The target is a Fic family protein from Enterococcus.

Target sequence: MDIFKEEEVLGGVYLRYGDTSSLTDQIVAVLDKLNQVSWSEISLEETIPLFSDLIAKLWLIHPFREGNTRTIIRFAGLFANAKGFPLNSKFLRDHANYVRKSLVLYCVEEAPEKVIS

Starting binder sequence: MDKEFEEIEKELLEVMDEEDKKIYEKAKKIAKKGGKKSAKKVKKILKKLKKRVLKRHRKSSKEDYQKLLSLLFLLNLHLKRLIAEAMIEEEKQ

The predicted pose of the binder on its target:
């Protein structure tokens, strides 16, 4: 079954989320990439963009009807803490709408094949 | 620019010295041009900016440092947003 969730980005341009027929495989693939990185061996200025990229990829799968951004923020906080670069989860939750809007546009730039016009 | 963007920008500027702000404004100007070449330049400039900010604040309290890392996470998204907006506007022309 080929069902896609889409969100209008700006003026008739749409971002297509992950294919619902393979969500588990997509999630596992991104989690494997997250676990392959030796986070303790890279600098913080390199950690932040790499982590941002992987979190955006995970978010783009968009497996839930609602709460995808809150779930990703919670996951990012837990993962970052476990790997030694803890984030302020309350701060990110307080700005969740900004995070969501920015992730939509981040994925337009990083995954142009997901953009429909 | 929307109110949420301005609020986050205000917080970002609060962790920057005057030289950092100059670097940031250069990155913004380049980001607004859009395209892959601009995106690569912005990434390089942001690496320099993050290194400077992290070094200046390395002795902050645990809570302040965690907020700083969160702000730098948002900084990456913040400028990518400008690049994407420029790309979308370019496609409309």
């Amino acid at each position: 079954m080929d069902i896609f969730k889409e969100e209008e980005v700006l003026g008739g341009v749409y971002l297509r989320y992950g294919d619902t027929s393979s969500l588990t495989d997509q999630i596992v693939a991104v989690l494997d990439k997250l676990n392959q990185v030796s986070w303790s061996e890279i600098s913080l200025e390199e950690t932040i963009p790499l982590f941002s990229d992987l979190i955006a990829k995970l978010w783009l799968i968009h497996p839930f009807r609602e709460g995808n951004t809150r779930t990703i923020i919670r996951f990012a906080g837990l993962f970052a803490n476990a790997k030694g670069f803890p984030l302020n989860s309350k701060f990110l939750r307080d700005h969740a709408n900004y995070v969501r809007k920015s992730l939509v546009l981040y994925c337009v730039e990083e995954a142009p094949e997901k953009v429909i016009s | 620019m929307d109110k949420e963007f301005e609020e986050i920008e205000k917080e970002l500027l609060e962790v920057m010295d005057e030289e950092d702000k100059k670097i940031y404004e250069k990155a913004k100007k380049i980001a607004k041009k859009g395209g892959k070449k601009s995106a690569k330049k912005v990434k390089k400039i942001l690496k320099k900016l993050k290194k400077r900010v992290l070094k200046r604040h390395r002795k902050s309290s645990k809570e302040d440092y965690q907020k700083l890392l969160s702000l730098l996470f948002l900084l990456n998204l913040h400028l990518k947003r400008l690049i994407a907006e420029a790309m979308i506007e370019e496609e409309k022309q």

Every structure here is predicted, and every verdict on binding is computed from those structures rather than measured.

The first mutant carries methionine in place of Lys50, in the binder's third helix, and its effect on the target is a probable improvement in predicted binding. The lysine rests against the target's Ile48, while methionine also reaches Glu45 and Pro49. An uncharged, flexible side chain likely suits the nonpolar surface of Ile48 and Pro49 better. This mutant becomes the parent.

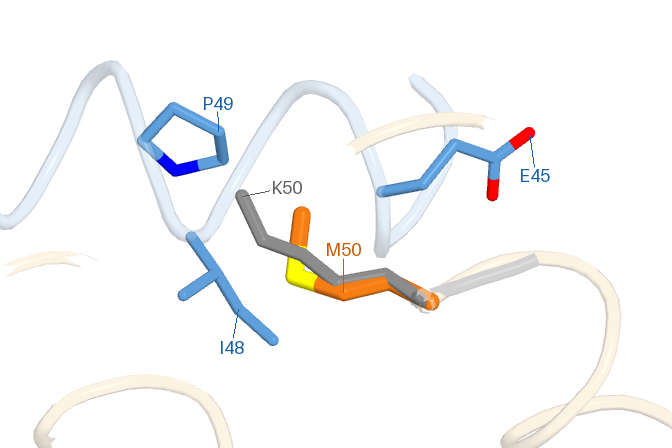
Methionine in place of Lys50 beside target Glu45, Ile48 and Pro49, with the old side chain gray, the new one orange and target residues blue. Here and below, any dashes link polar atoms that lie close in one sampled model; the description keeps to bonds found in a majority of the models.

Methionine in place of Leu69, in the binder's fourth helix, seems to hurt modelled binding. Leucine touches Phe85 in a target loop, whereas methionine lies against Leu44 and Ile48 in a target helix. Both are hydrophobic, so the unbranched shape may be the poorer fit. The parent keeps Leu69.

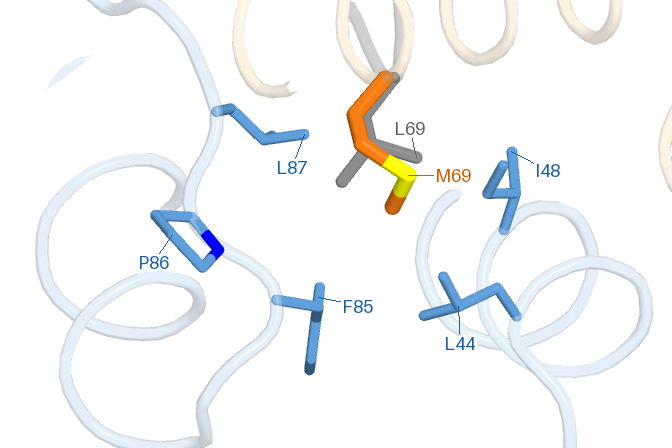
Methionine in place of Leu69, with target Leu44, Ile48 and Phe85.

With alanine in place of Leu69, the target is expected to be bound less well than by the parent. The contact moves from the target's Phe85 to Pro86, and the binder's nearby Phe73 changes partners. A lone methyl group is probably too little to fill this space, and the mutation is dropped.

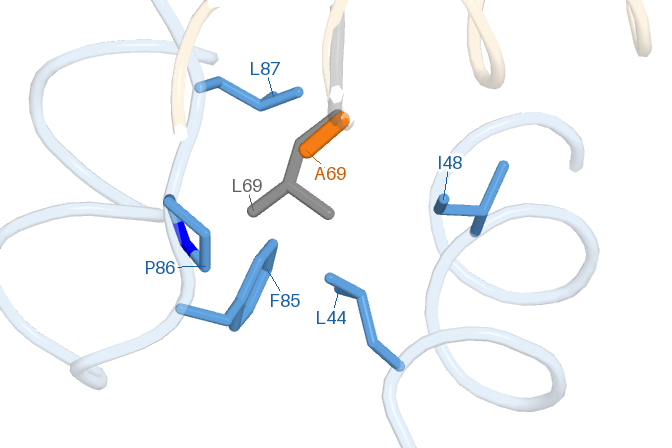
Alanine in place of Leu69, with target Phe85, Pro86 and Leu87.

Leucine in place of the binder's Ser70 produces far looser predicted binding than the parent's. Serine donates or accepts a hydrogen bond at the backbone of target Asn88 and nestles against Phe91 and Leu92. The mutant cannot be placed on the target with confidence, so its contacts are unknown, but leucine is bulkier and has no hydroxyl to make that bond. Ser70 stays.

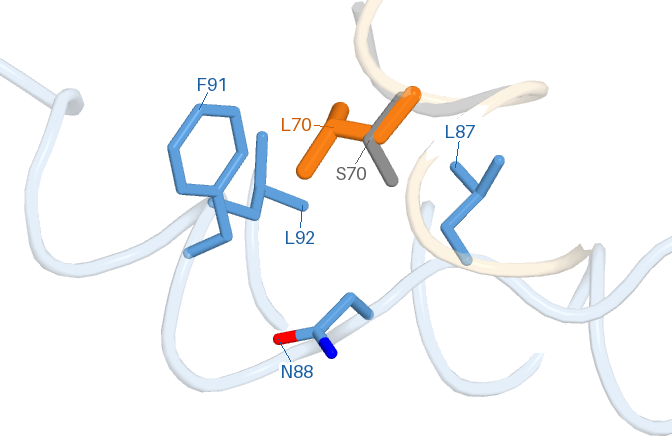
Leucine in place of Ser70, with target Asn88, Phe91 and Leu92.

Valine in place of Ile88, toward the end of the binder's fourth helix, is a probable wash in the predictions. Both side chains meet the target's Leu10, Val13 and Val108, so this hydrophobic patch appears content with one carbon fewer. The parent is unchanged.

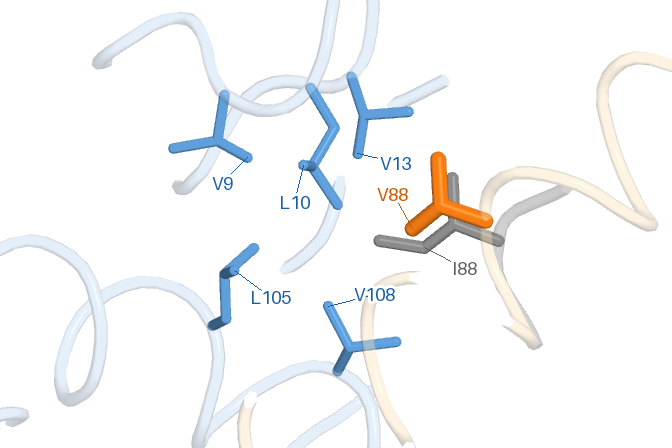
Valine in place of Ile88, with target Leu10, Val13 and Val108.

Valine in place of the binder's Ile83 seems not to matter for computed binding. Either residue only grazes the target's Glu109, which leaves little to gain or lose. A backbone hydrogen bond from target Gly11 to binder Lys92 disappears without evident cost. The mutation is not kept.

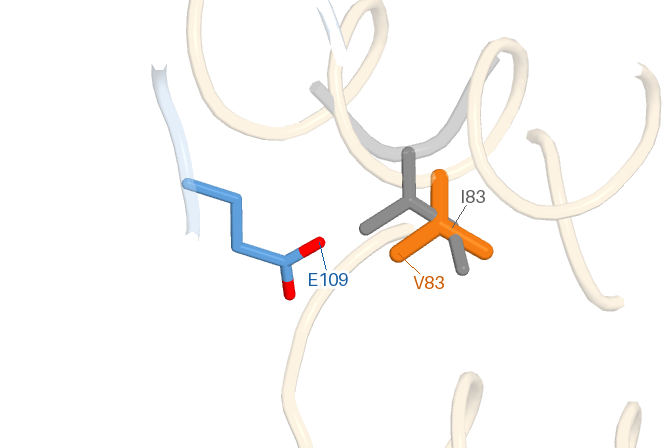
Valine in place of Ile83, with target Glu109.

Once tyrosine stands in place of Asn76, in the binder's fourth helix, the target is predicted to be bound better than by the parent. Asparagine touches only the target's Pro49. Tyrosine keeps that contact, extends over Ser52 and Asp53, and hydrogen bonds to Asp53, which also gains a salt bridge with binder Lys43. A ring tipped with a hydroxyl plausibly suits a surface that runs from nonpolar to acidic. This mutant, carrying Met50 and Tyr76, is the new parent.

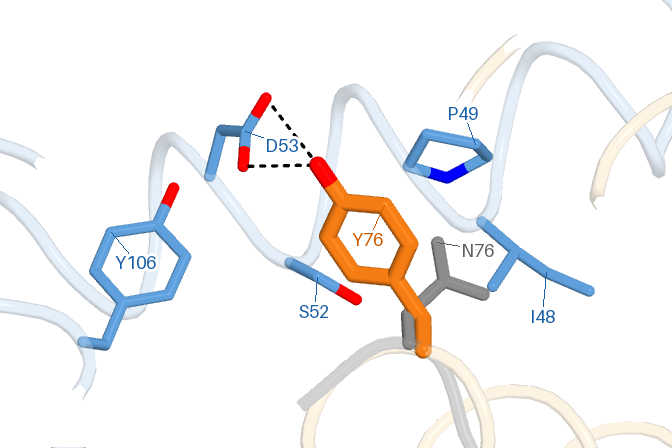
Tyrosine in place of Asn76, with target Pro49, Ser52 and Asp53.

Compared with that parent, phenylalanine in place of the binder's Leu71 gives looser modelled binding. Both residues lean on the target's Phe91, so the ring finds no new partner, and binder Ile8 loses touch with target Tyr98. The extra bulk may disturb the neighbouring first helix, though the contacts do not settle this. Leu71 is retained.

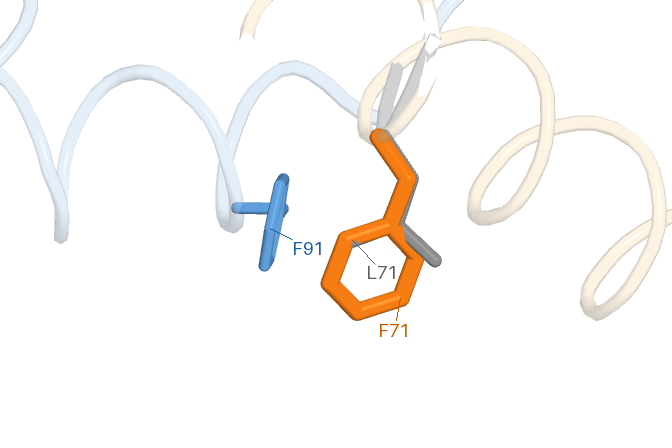
Phenylalanine in place of Leu71, with target Phe91.

Isoleucine in place of the binder's Leu69 probably makes no difference to predicted binding. In the current parent, leucine touches the target's Leu44 and Phe85. Isoleucine keeps Leu44 and trades Phe85 for Leu87, while binder Phe73 picks up nearby hydrophobic contacts. Touching Phe85 therefore looks dispensable when a branched side chain of similar size fills the space. The parent stands.

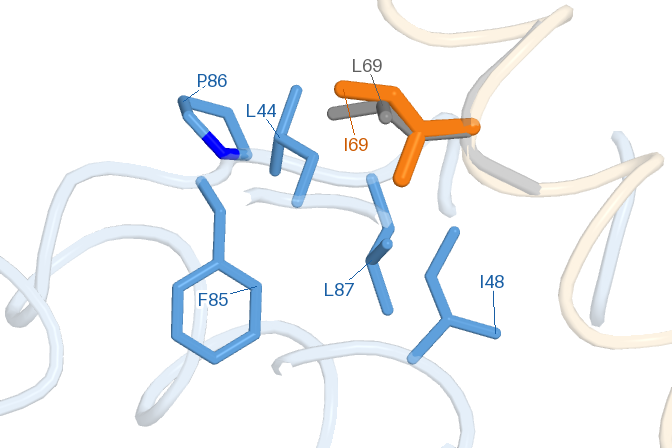
Isoleucine in place of Leu69, with target Leu44, Phe85 and Leu87.

Leucine in place of Ser70, now in the binder carrying Tyr76, seems to hurt predicted binding severely. This time the model shows leucine still against the target's Phe91 and Leu92, but without the hydrogen bond to the Asn88 backbone. Binder Met50, Phe73 and Leu74 each lose a partner, although other contacts form. The lost bond and added bulk may both contribute, and the mutation is discarded.

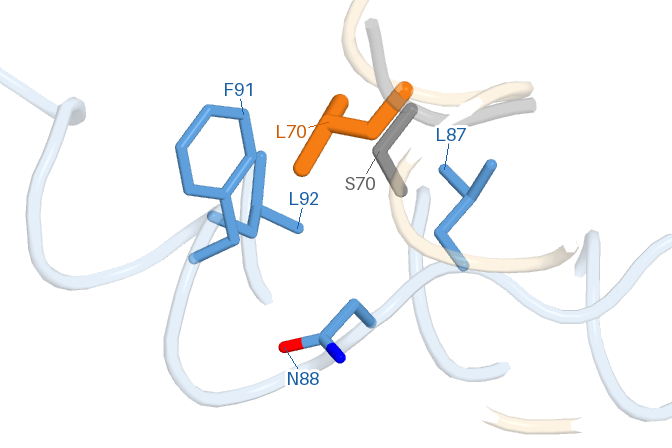
Leucine in place of Ser70, with target Leu87, Asn88, Phe91 and Leu92.

With phenylalanine in place of the binder's Leu69, the target is expected to be held more weakly than by the parent. The ring keeps the target's Leu44 and Phe85 and adds Ile48, Pro86 and Leu87. However, binder Ser70 parts from target Leu92, and the salt bridge between binder Lys47 and target Glu46 breaks. An oversized side chain can touch more while apparently unsettling its neighbours. Leu69 remains.

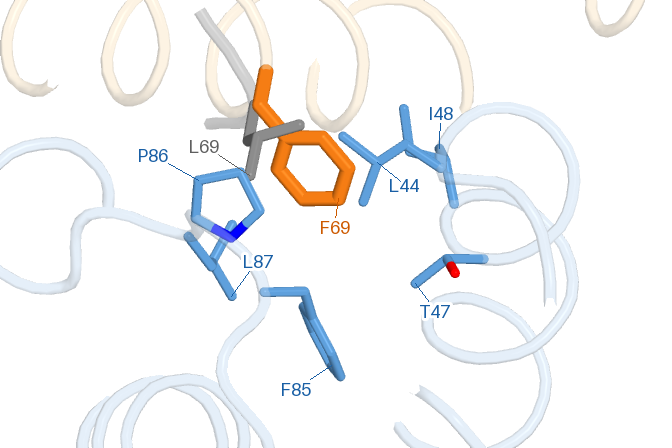
Phenylalanine in place of Leu69, with target Leu44, Ile48, Phe85, Pro86 and Leu87.

Proline in place of Leu54, in the binder's third helix, yields looser computed binding than the parent's. Leucine covers the target's Leu44 and Glu45. Proline reaches only Leu44, which binder Tyr65 no longer touches. Proline also lacks the backbone amide hydrogen that helices rely on, so distortion may compound the lost contact. It is not carried forward.

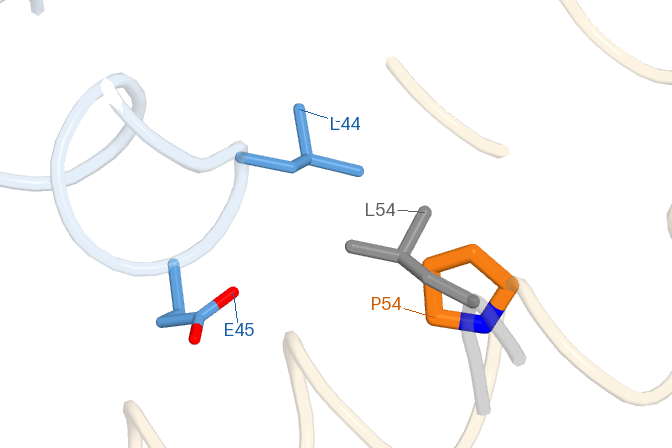
Proline in place of Leu54, with target Leu44 and Glu45.

Serine in place of the binder's Leu69 is a probable impairment, and a large one, in the predictions. It gives up the target's Leu44 and Phe85 and merely brushes Ile48, Pro86 and Leu87. The salt bridges from binder Lys43 and Lys47 to target Asp53 and Glu46 also vanish. Being polar as well as small may be why serine fares so poorly in these greasy surroundings. The parent is kept.

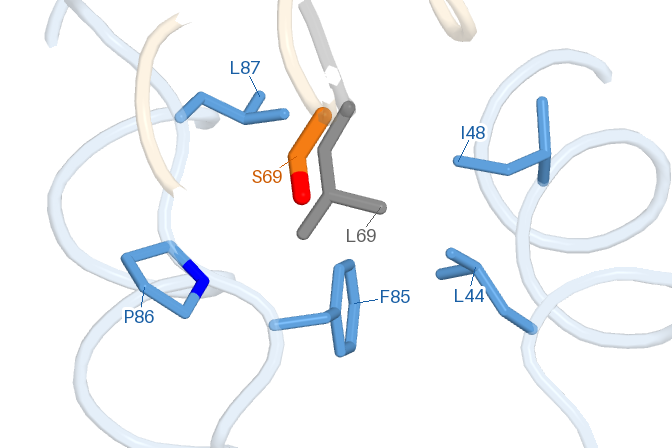
Serine in place of Leu69, with target Leu44, Ile48, Phe85, Pro86 and Leu87.

Valine in place of the binder's Leu69 appears to leave modelled binding as it is. It touches the target's Leu87 instead of Leu44 and Phe85. As with isoleucine, a branched aliphatic group seems to matter more than which hydrophobic neighbour it meets. With nothing gained, leucine stays.

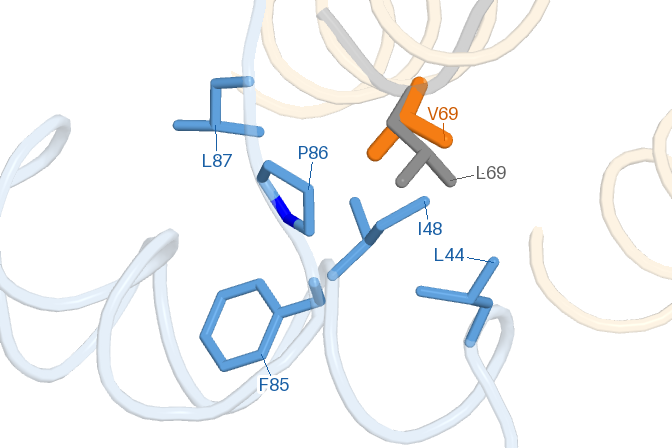
Valine in place of Leu69, with target Leu44, Phe85 and Leu87.

When methionine is put in place of Leu69 in the binder carrying Tyr76, the target is predicted to be bound worse than by the parent. Methionine again lies against the target's Leu44 and Ile48 and leaves Phe85. Since isoleucine and valine give up Phe85 harmlessly, the long, flexible chain is the likelier fault. The mutation is set aside.

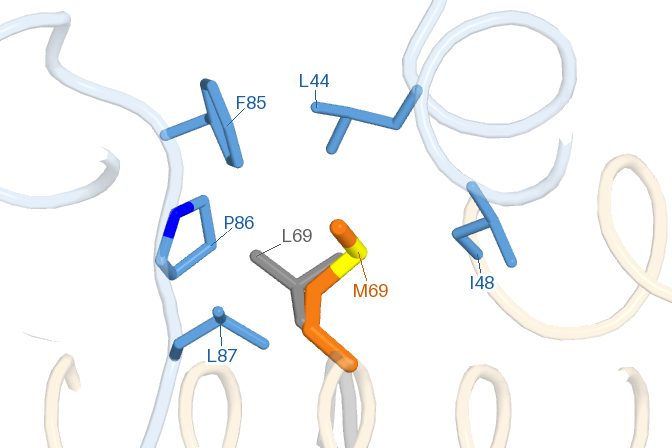
Methionine in place of Leu69, with target Leu44, Ile48 and Phe85.

Phenylalanine in place of His78, in the binder's fourth helix, produces predicted binding equivalent to the parent's. Histidine lies against the target's Tyr98 and hydrogen bonds to it, whereas phenylalanine only skims it. New hydrogen bonds, from binder Glu4 to target His95 and between the binder's Leu74 backbone and target Tyr98, may compensate. His78 is retained.

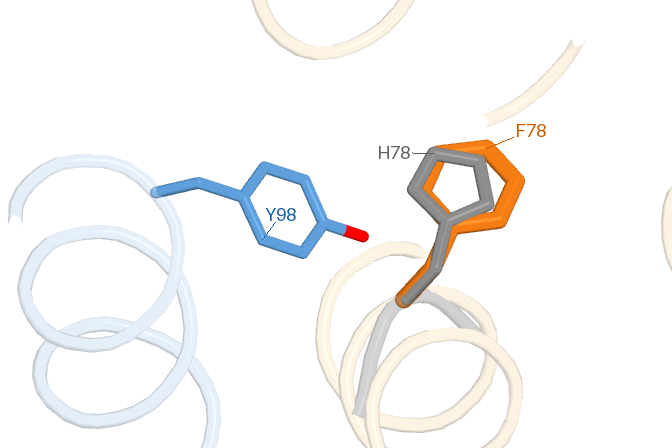
Phenylalanine in place of His78, with target Tyr98.

The best design overall thus carries methionine in place of Lys50 and tyrosine in place of Asn76. It is predicted to bind far better than the starting binder, with a confidently modelled interface.

Final binder sequence: MDKEFEEIEKELLEVMDEEDKKIYEKAKKIAKKGGKKSAKKVKKILKKLMKRVLKRHRKSSKEDYQKLLSLLFLLYLHLKRLIAEAMIEEEKQ

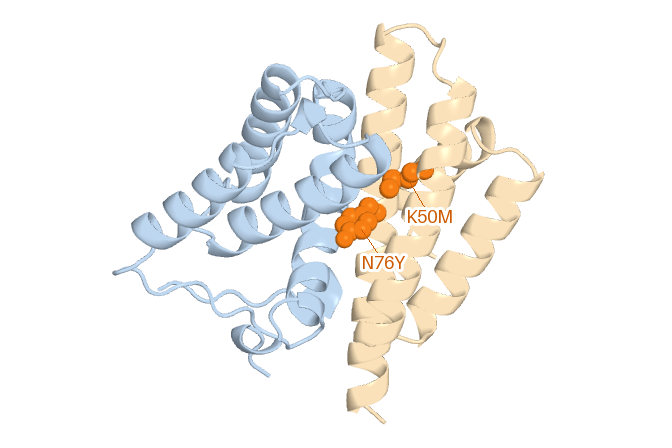
The final complex, with the target pale blue, the binder pale orange and the side chains that differ from the start as orange spheres.

The predictions favor a binder whose fourth helix runs along the target while its third helix covers the stretch from target Leu44 to Asp53. Both gains come around the target's Pro49, from a flexible nonpolar side chain at binder position 50 and a tyrosine at 76 that can hydrogen bond to target Asp53. Binder position 70 favors a small serine bonded to the backbone of target Asn88. Position 69 favors a branched aliphatic residue, whether leucine, isoleucine or valine, and leucine is preferred to the one alternative tried at each of 54 and 71.

The binder tolerates valine at 83 or 88 and phenylalanine at 78. Its salt bridges from Glu4 to target Lys101 and from Lys80 to target Glu109 and Glu110 appear in both the starting and final models, but their worth is untested. The predictions argue most strongly against leucine at binder position 70 and serine at 69, and also against alanine, methionine or phenylalanine at 69, phenylalanine at 71 and proline at 54.